# Designing a minibinder against an IrrE N-terminal-like domain

This site asks a binder to cover exposed aromatic and aliphatic side chains while accommodating the arginines, aspartates and backbone polar groups scattered among them. Burying a nonpolar surface is usually favorable, but burying a polar group without a partner carries a cost. The target is an IrrE N-terminal-like domain-containing protein from Sphingomonadales, possibly a single domain of the full protein.

Target sequence: MSAPLTAAEQALQALGVTEPAEIDLEVVALSLGAKVKYRSLKSCEARIVGQNGRAIITIDSAATPQRRRFSIGHELGHWHRHRGLCLKCRSADIGRTLSDGRRTPLTAELQADAYASDLLLPGYIFRPLAGDIDRLTLASVKSLASQFKTSLTATTIRALSTNRFPALLICHSHEGMRWFRRPPLIPDRWFPRSDLLPESPTFRMLFNGGSEPSRPTVVKASCWFDTPIAERFTVTEQAFGLPNNRIATIVELTDPKMLEM

The starting binder has 77 residues, forming two helices and a C-terminal tail.

Starting sequence: NDDDDDDDEEKEKRIKMLQNLMAKLYAQAKYLKKQLEKVPPNSKEAKEIMKELKAVHYQLGLAMEELQKLMPYAYMF

The predicted pose of the binder on its target:
Amino acid sequence: MSAPLTAAEQALQALGVTEPAEIDLEVVALSLGAKVKYRSLKSCEARIVGQNGRAIITIDSAATPQRRRFSIGHELGHWHRHRGLCLKCRSADIGRTLSDGRRTPLTAELQADAYASDLLLPGYIFRPLAGDIDRLTLASVKSLASQFKTSLTATTIRALSTNRFPALLICHSHEGMRWFRRPPLIPDRWFPRSDLLPESPTFRMLFNGGSEPSRPTVVKASCWFDTPIAERFTVTEQAFGLPNNRIATIVELTDPKMLEM
Amino acid sequence: NDDDDDDDEEKEKRIKMLQNLMAKLYAQAKYLKKQLEKVPPNSKEAKEIMKELKAVHYQLGLAMEELQKLMPYAYMF
């Protein structure tokens, strides 16, 4: 059986939420004694003020819809788990953890991020829908992201966390690899190259202004992994653009022998 | 609880250590790339610098992966 529901998932379940379209963070907030308001905020993306079991969550009206939804979830994480604290979050802090000068303990910020993620992409709803997917492609990720109203990056990372898809998500900028996600089912030898190779369609998208391919492209595994054995395999790749001249690539290990090593 | 506080404190120390390590590795990679520009392509010197740069990138990737296990929602939103 699956793991116990998290606090965020329990809040959704108590409201009878069974489908992605039913995830309404303002309603979840009301059920927890919090009311969401939208205002132009100059120094942060969100703040919460609470007393006597009630809270007001104020969200920066200039943020994107996806960012606003995450910010609500983050503040609800503080409210549900940390009760009544008046917290101010800078835009750089939400969805990322920094060591510089924050008032809230780092672990409390990590718990709030986890809470927001479980509200937006609850496992008991996400896992069955991901289970209907045969291969993790840009098309299948776009379908899930549309249903959950989440970014392609967030949706892909959640899908990889199910440990059901033999794929990596790798982010590059013009300066090289910025981060990657490799689920546990992928053997350690499949460590991504730091630099993109010109033979990869992703290289052309990032450096030469190419468009997203309509489908995954088969390439030599040596395009992505710098190990001699990679010459024996092919993988599929498909990428999507990110802000600030970055690109994220889904690299699927399509040969089962790659997982046996 | 006391056990939870100790675990949280250790986690935060590890995160800071990894962030500092990554900063040092980024600086080393930048330095090596500058040195690579100063030598003839395909020279013995260039090959040694590329080998060293490859090792730096590998260690950076290991640090990235461990950091993301400690902060699983980084870059997500």

All structures and outcomes here come from computational prediction, not from experiment. Each design is compared with the working design, the best one up to that point.

## K33→R

K33→R is expected to hurt binding. In the first helix, binder K33 only grazes target E175, and with arginine there is no reliable model of the complex. The charge is conserved, so the contacts offer little explanation. Lysine stays.

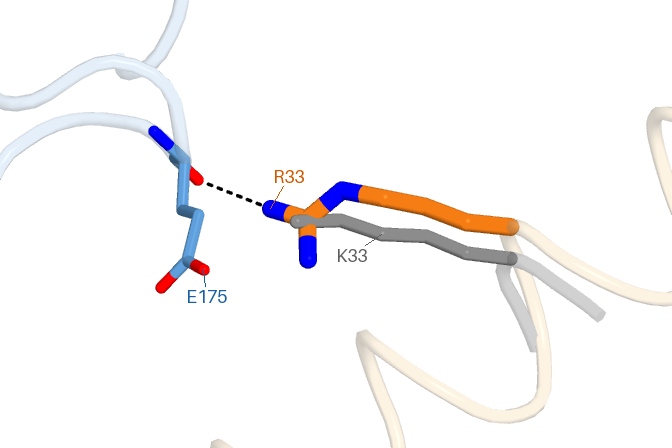
K33→R near target E175, with the old side chain in gray, the new one in orange and target residues in blue, as in all close-ups. The close-ups each come from a single predicted structure, whose polar contacts are dashed; the text follows the consensus of the predictions, so the two can differ.

## Y75→I

With Y75→I, computed binding goes down sharply. Binder Y75, in the tail, rests against target W179, whereas the isoleucine variant has no dependable placement. A branched aliphatic group may be a poor substitute for a flat ring beside tryptophan. The edit is dropped.

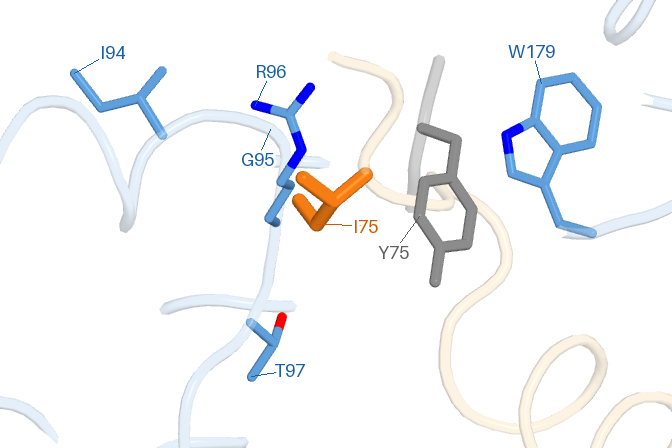
Y75→I overlaid on the earlier pose, with target I94, G95, R96, T97 and W179.

## Y75→H

For Y75→H, the predicted effect is positive. Histidine lies against target W179, as tyrosine did, so the contacts alone do not explain the gain. Its smaller ring plausibly fits better while preserving an aromatic pairing. H75 enters the working design.

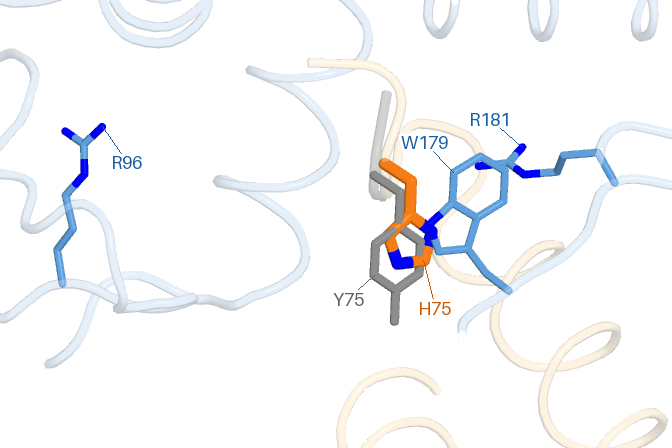
Y75→H with target R96, W179 and R181.

## Y26→R

Y26→R is predicted to stabilize the complex. Binder Y26, in the first helix, makes only glancing contact with target M177 and R178. Arginine hydrogen-bonds to the backbone of R178, which apparently outweighs the proximity of like charges. Binder H57 also gains contact with target F191 and hydrogen bonds to the backbone of P192 and S194. R26 is carried forward.

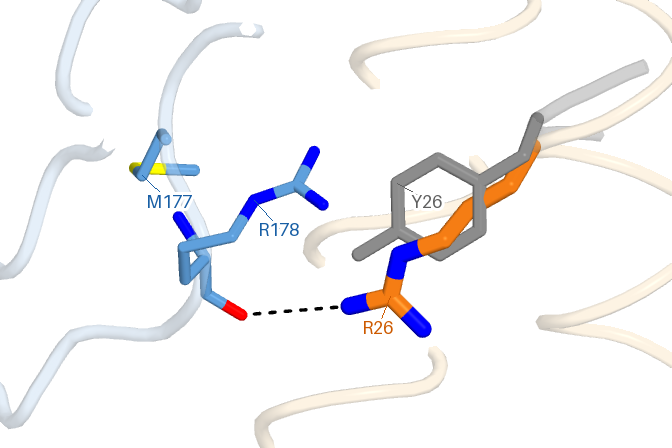
Y26→R with target M177 and R178.

## H75→K

H75→K is expected to reduce affinity greatly. Lysine still touches target W179, so proximity to that residue is not enough. A flexible, charged chain probably cannot reproduce the packing of a ring, particularly with target R181 nearby. The working design keeps histidine.

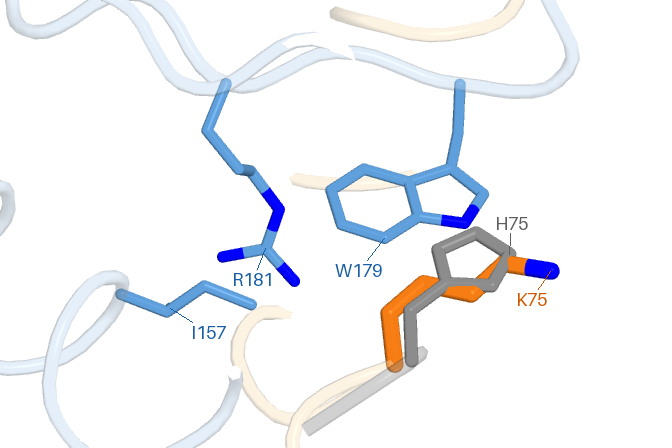
H75→K with target I157, W179 and R181.

## G61→A

Computed binding goes down with G61→A. In the second helix, binder G61 scarcely meets target F180 and F191, while alanine presses against both. However, binder H57 loses its contact with target F191 and its hydrogen bonds to the P192 and S194 backbone. The added methyl may hold the helix away from the surface, so glycine is retained.

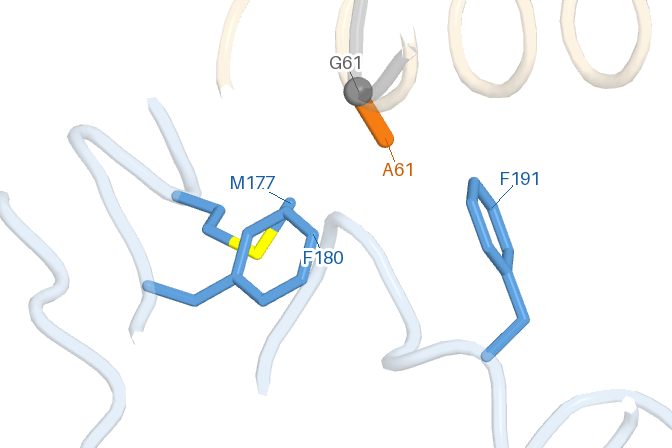
G61→A with target M177, F180 and F191.

## R26→L

R26→L is predicted to destabilize the complex severely. Leucine cannot supply the hydrogen bond to the backbone of target R178 and finds no lasting contact of its own. Binder H57 also loses the contacts that arrived with R26, recovering a hydrogen bond to target S194 instead. Together with the tyrosine result, this suggests a need for a long hydrogen-bond donor. R26 remains.

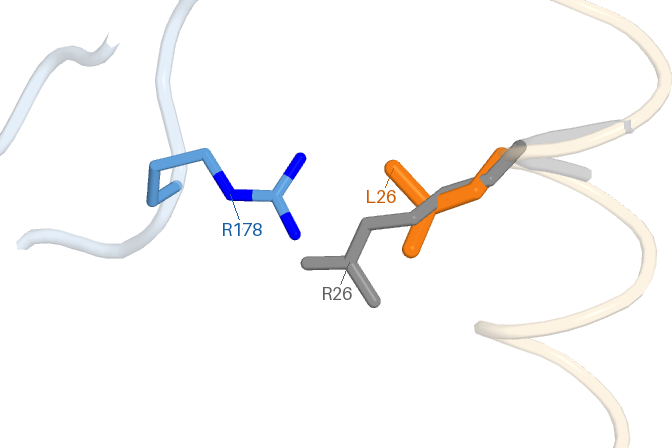
R26→L beside target R178.

## K33→Y

K33→Y leaves computed binding essentially unchanged. In the current working design, binder K33 forms a salt bridge with target D195, whereas tyrosine just brushes target S194. The bridge therefore seems dispensable, as exposed ion pairs often are. With nothing gained, lysine stays.

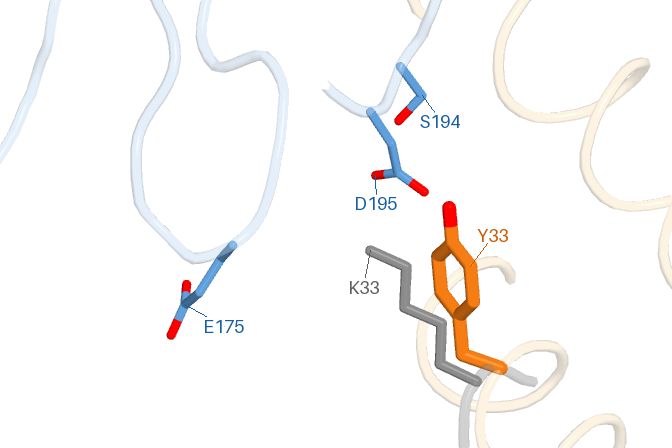
K33→Y with target E175, S194 and D195.

## K54→R + M64→A + E65→M + F77→I

The predicted effect of K54→R + M64→A + E65→M + F77→I is strongly negative, and the variant cannot be placed reliably. Beforehand, binder K54 and E65 form salt bridges with target D226 and R182, respectively. Binder M64 covers the target strand region from M177 to F180, and binder F77 sits among target F70, S117, L120 and A154. Lost nonpolar bulk or the missing acid could matter, but no edit can be singled out. None is kept.

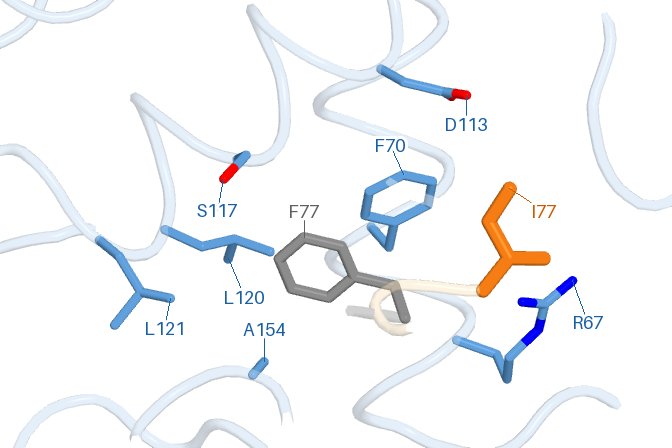
F77→I with target R67, F70, D113, S117, L120, L121 and A154.

## K51→A + H57→Q + Q68→V + F77→W

Together, K51→A + H57→Q + Q68→V + F77→W are expected to enhance affinity. At the binder's C-terminus, tryptophan keeps the side-chain contacts of phenylalanine, reaches target L121 and T150, and hydrogen-bonds to S117, although the backbone bond to target R67 disappears. A larger ring with a donor plausibly suits this mostly nonpolar pocket.

In the second helix, Q57 gives up much of histidine's network but stays against target S194 and hydrogen-bonds to D195. Binder V68 still touches target R181, without glutamine's bond to the F180 backbone. Binder position 51 has no persistent contact either way, and binder M64 loses touch with target W179. The gain belongs to the combination, and all four edits join the working design.

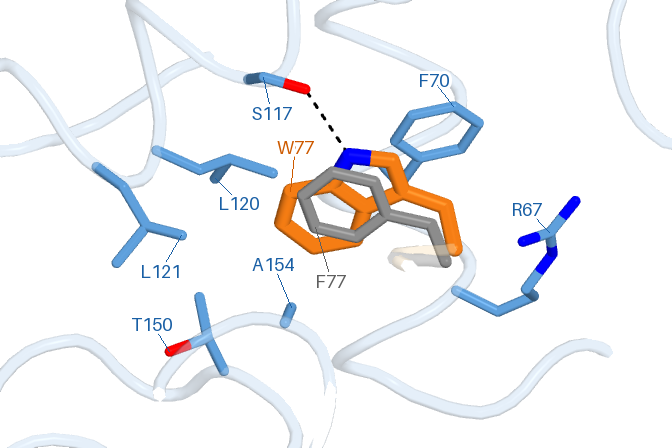
F77→W with target R67, F70, S117, L120, L121, T150 and A154.

## Y73→Q

Y73→Q is expected to hurt binding badly. Binder Y73 lies on target A114 and S117, whereas glutamine only skims target D113, and the binder shifts position. Binder E12 loses its hydrogen bonds to the backbone of target L106 and T107. New contacts from binder D8 to target T107, and from binder P72 to target L106 and L110, do not compensate. The ring appears to help seat the whole binder, and it stays.

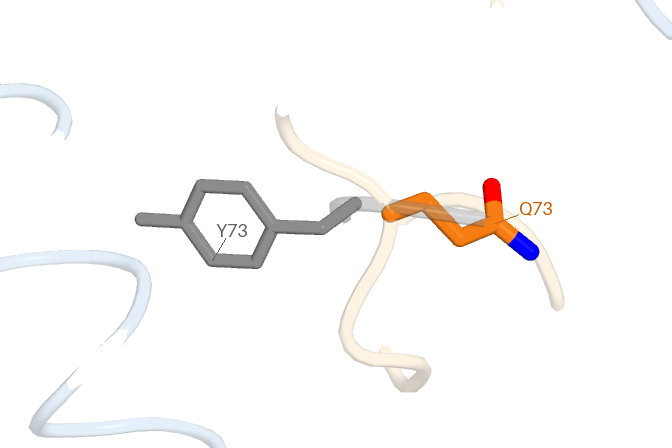
Y73→Q, with the old binder overlaid on the new pose and no target residue near enough to draw.

## K11→R + R26→N + E65→R + A74→Q

With K11→R + R26→N + E65→R + A74→Q, computed binding falls steeply, and no trustworthy pose emerges. Binder K11 has only marginal contact with target T107 and L110, while binder A74 bonds through its backbone to target R181. Asparagine may be too short to replace R26 at the backbone of target M177 and R178, and R65 would put a positive charge where the binder paired with target R182. These possible causes cannot be separated, and the set is discarded.

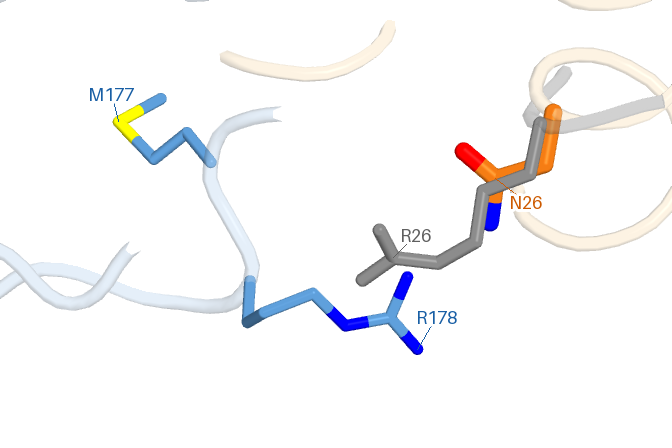
R26→N overlaid on the earlier pose, with target M177 and R178.

## E12→S + V68→F + P72→R + Y73→K

E12→S + V68→F + P72→R + Y73→K is predicted to destabilize the complex markedly. Binder S12 still touches target L106 but lacks glutamate's hydrogen bonds to the L106 and T107 backbone. Binder F68 meets target W179 in place of R181. Binder R72 brings a like charge near target R181 and loses proline's backbone bond to it, while K73 has no stable partner.

The tail also rearranges: binder A74 leaves target R181 for R67 and F70, and binder M76 picks up target T153. The loss of Y73 alone could account for much of the outcome, given the glutamine result, but the other edits may contribute. The working design is unchanged.

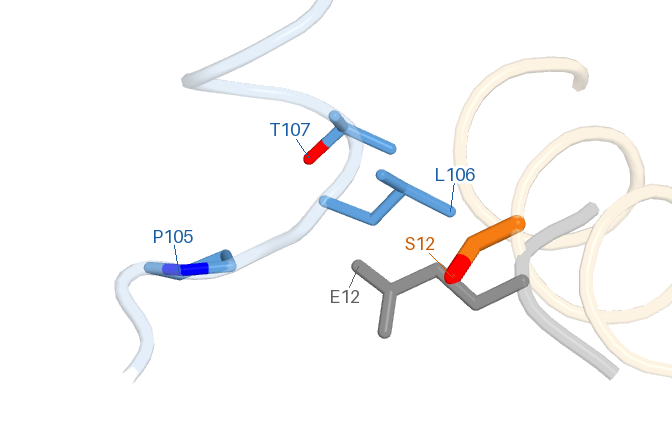
E12→S with target P105, L106 and T107.

## Y58→F

The predicted effect of Y58→F is neutral. Both rings sit against target F191 from the binder's second helix, suggesting that the hydroxyl adds little. Tyrosine is retained.

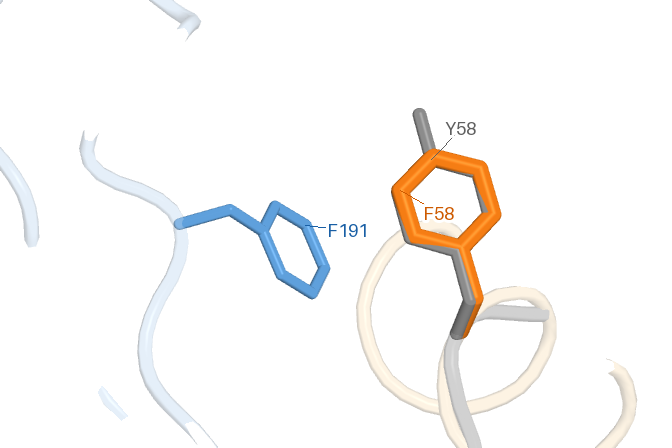
Y58→F beside target F191.

## H75→I

H75→I is expected to reduce affinity substantially. Isoleucine touches target I157 as well as W179, but binder A74 loses its backbone bond to target R181, and binder D8 loses its bond to target T107. As with the earlier isoleucine, a branched side chain seems to fit poorly, here despite extra nonpolar contact. H75 stays.

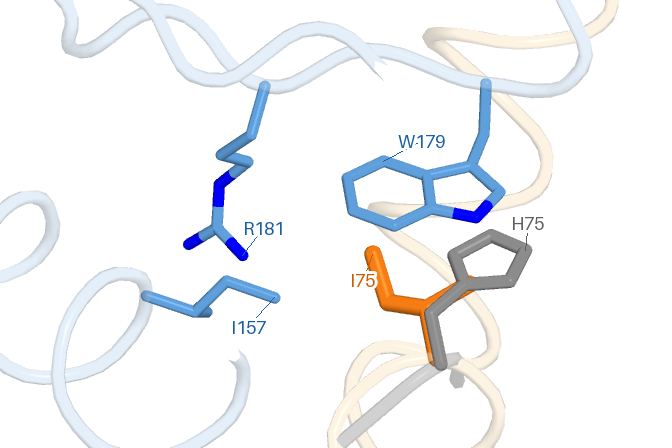
H75→I with target I157, W179 and R181.

## P72→E

For P72→E, the predicted effect is large and negative. The backbone bond to target R181 survives, and binder M64 regains target W179, while binder D8 loses its bond to target T107. These modest changes do not explain the size of the drop. Proline's rigidity may help shape the tail for binding, and it is kept.

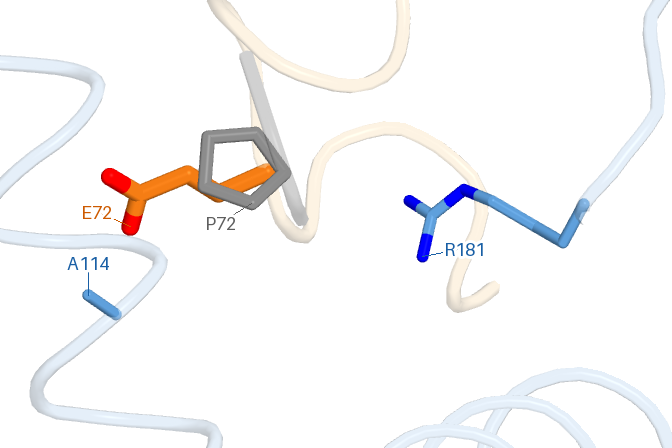
P72→E with target A114 and R181.

## The resulting design

The best design overall carries Y26→R + K51→A + H57→Q + Q68→V + Y75→H + F77→W. It is predicted to bind far better than the starting binder, and its interface is modelled with confidence.

Final sequence: NDDDDDDDEEKEKRIKMLQNLMAKLRAQAKYLKKQLEKVPPNSKEAKEIMAELKAVQYQLGLAMEELVKLMPYAHMW

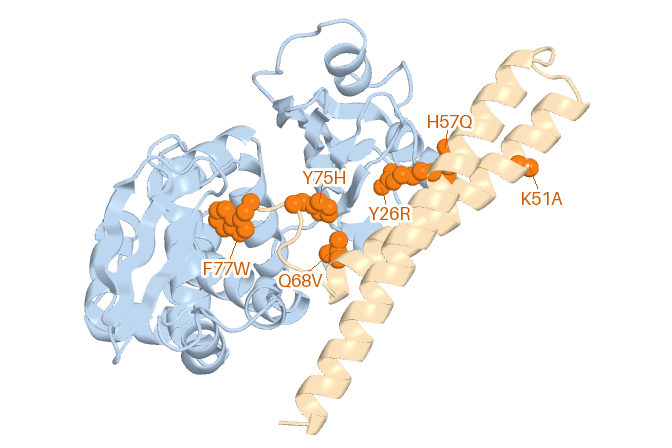
The final complex, with the target in pale blue, the binder in pale orange and side chains that differ from the start as orange spheres.

## What the predictions favor

The predictions favor a tail built from rings. Binder position 72 prefers proline, position 73 an aromatic side chain over target A114 and S117, and position 75 a compact aromatic one, best histidine, against target W179. Tryptophan at binder position 77 fills the pocket around target F70, L120 and A154, although its benefit is seen only alongside other edits.

On the helices, the predictions favor arginine at binder position 26 to reach the backbone of target R178, and glycine at 61, where room appears limited. Either tyrosine or phenylalanine at binder position 58 serves against target F191. Binder E12, M64 and E65 contact the target's L106–T107 backbone, strand surface and R182, respectively, and are sensible to preserve, though none is tested alone.

The substitutions to avoid on these predictions are isoleucine or lysine at binder position 75, flexible polar residues at 72 and 73, leucine at 26, alanine at 61 and arginine at 33. Added nonpolar contact is not enough to raise computed binding, and at positions 61 and 75 it comes with the loss of hydrogen bonds elsewhere.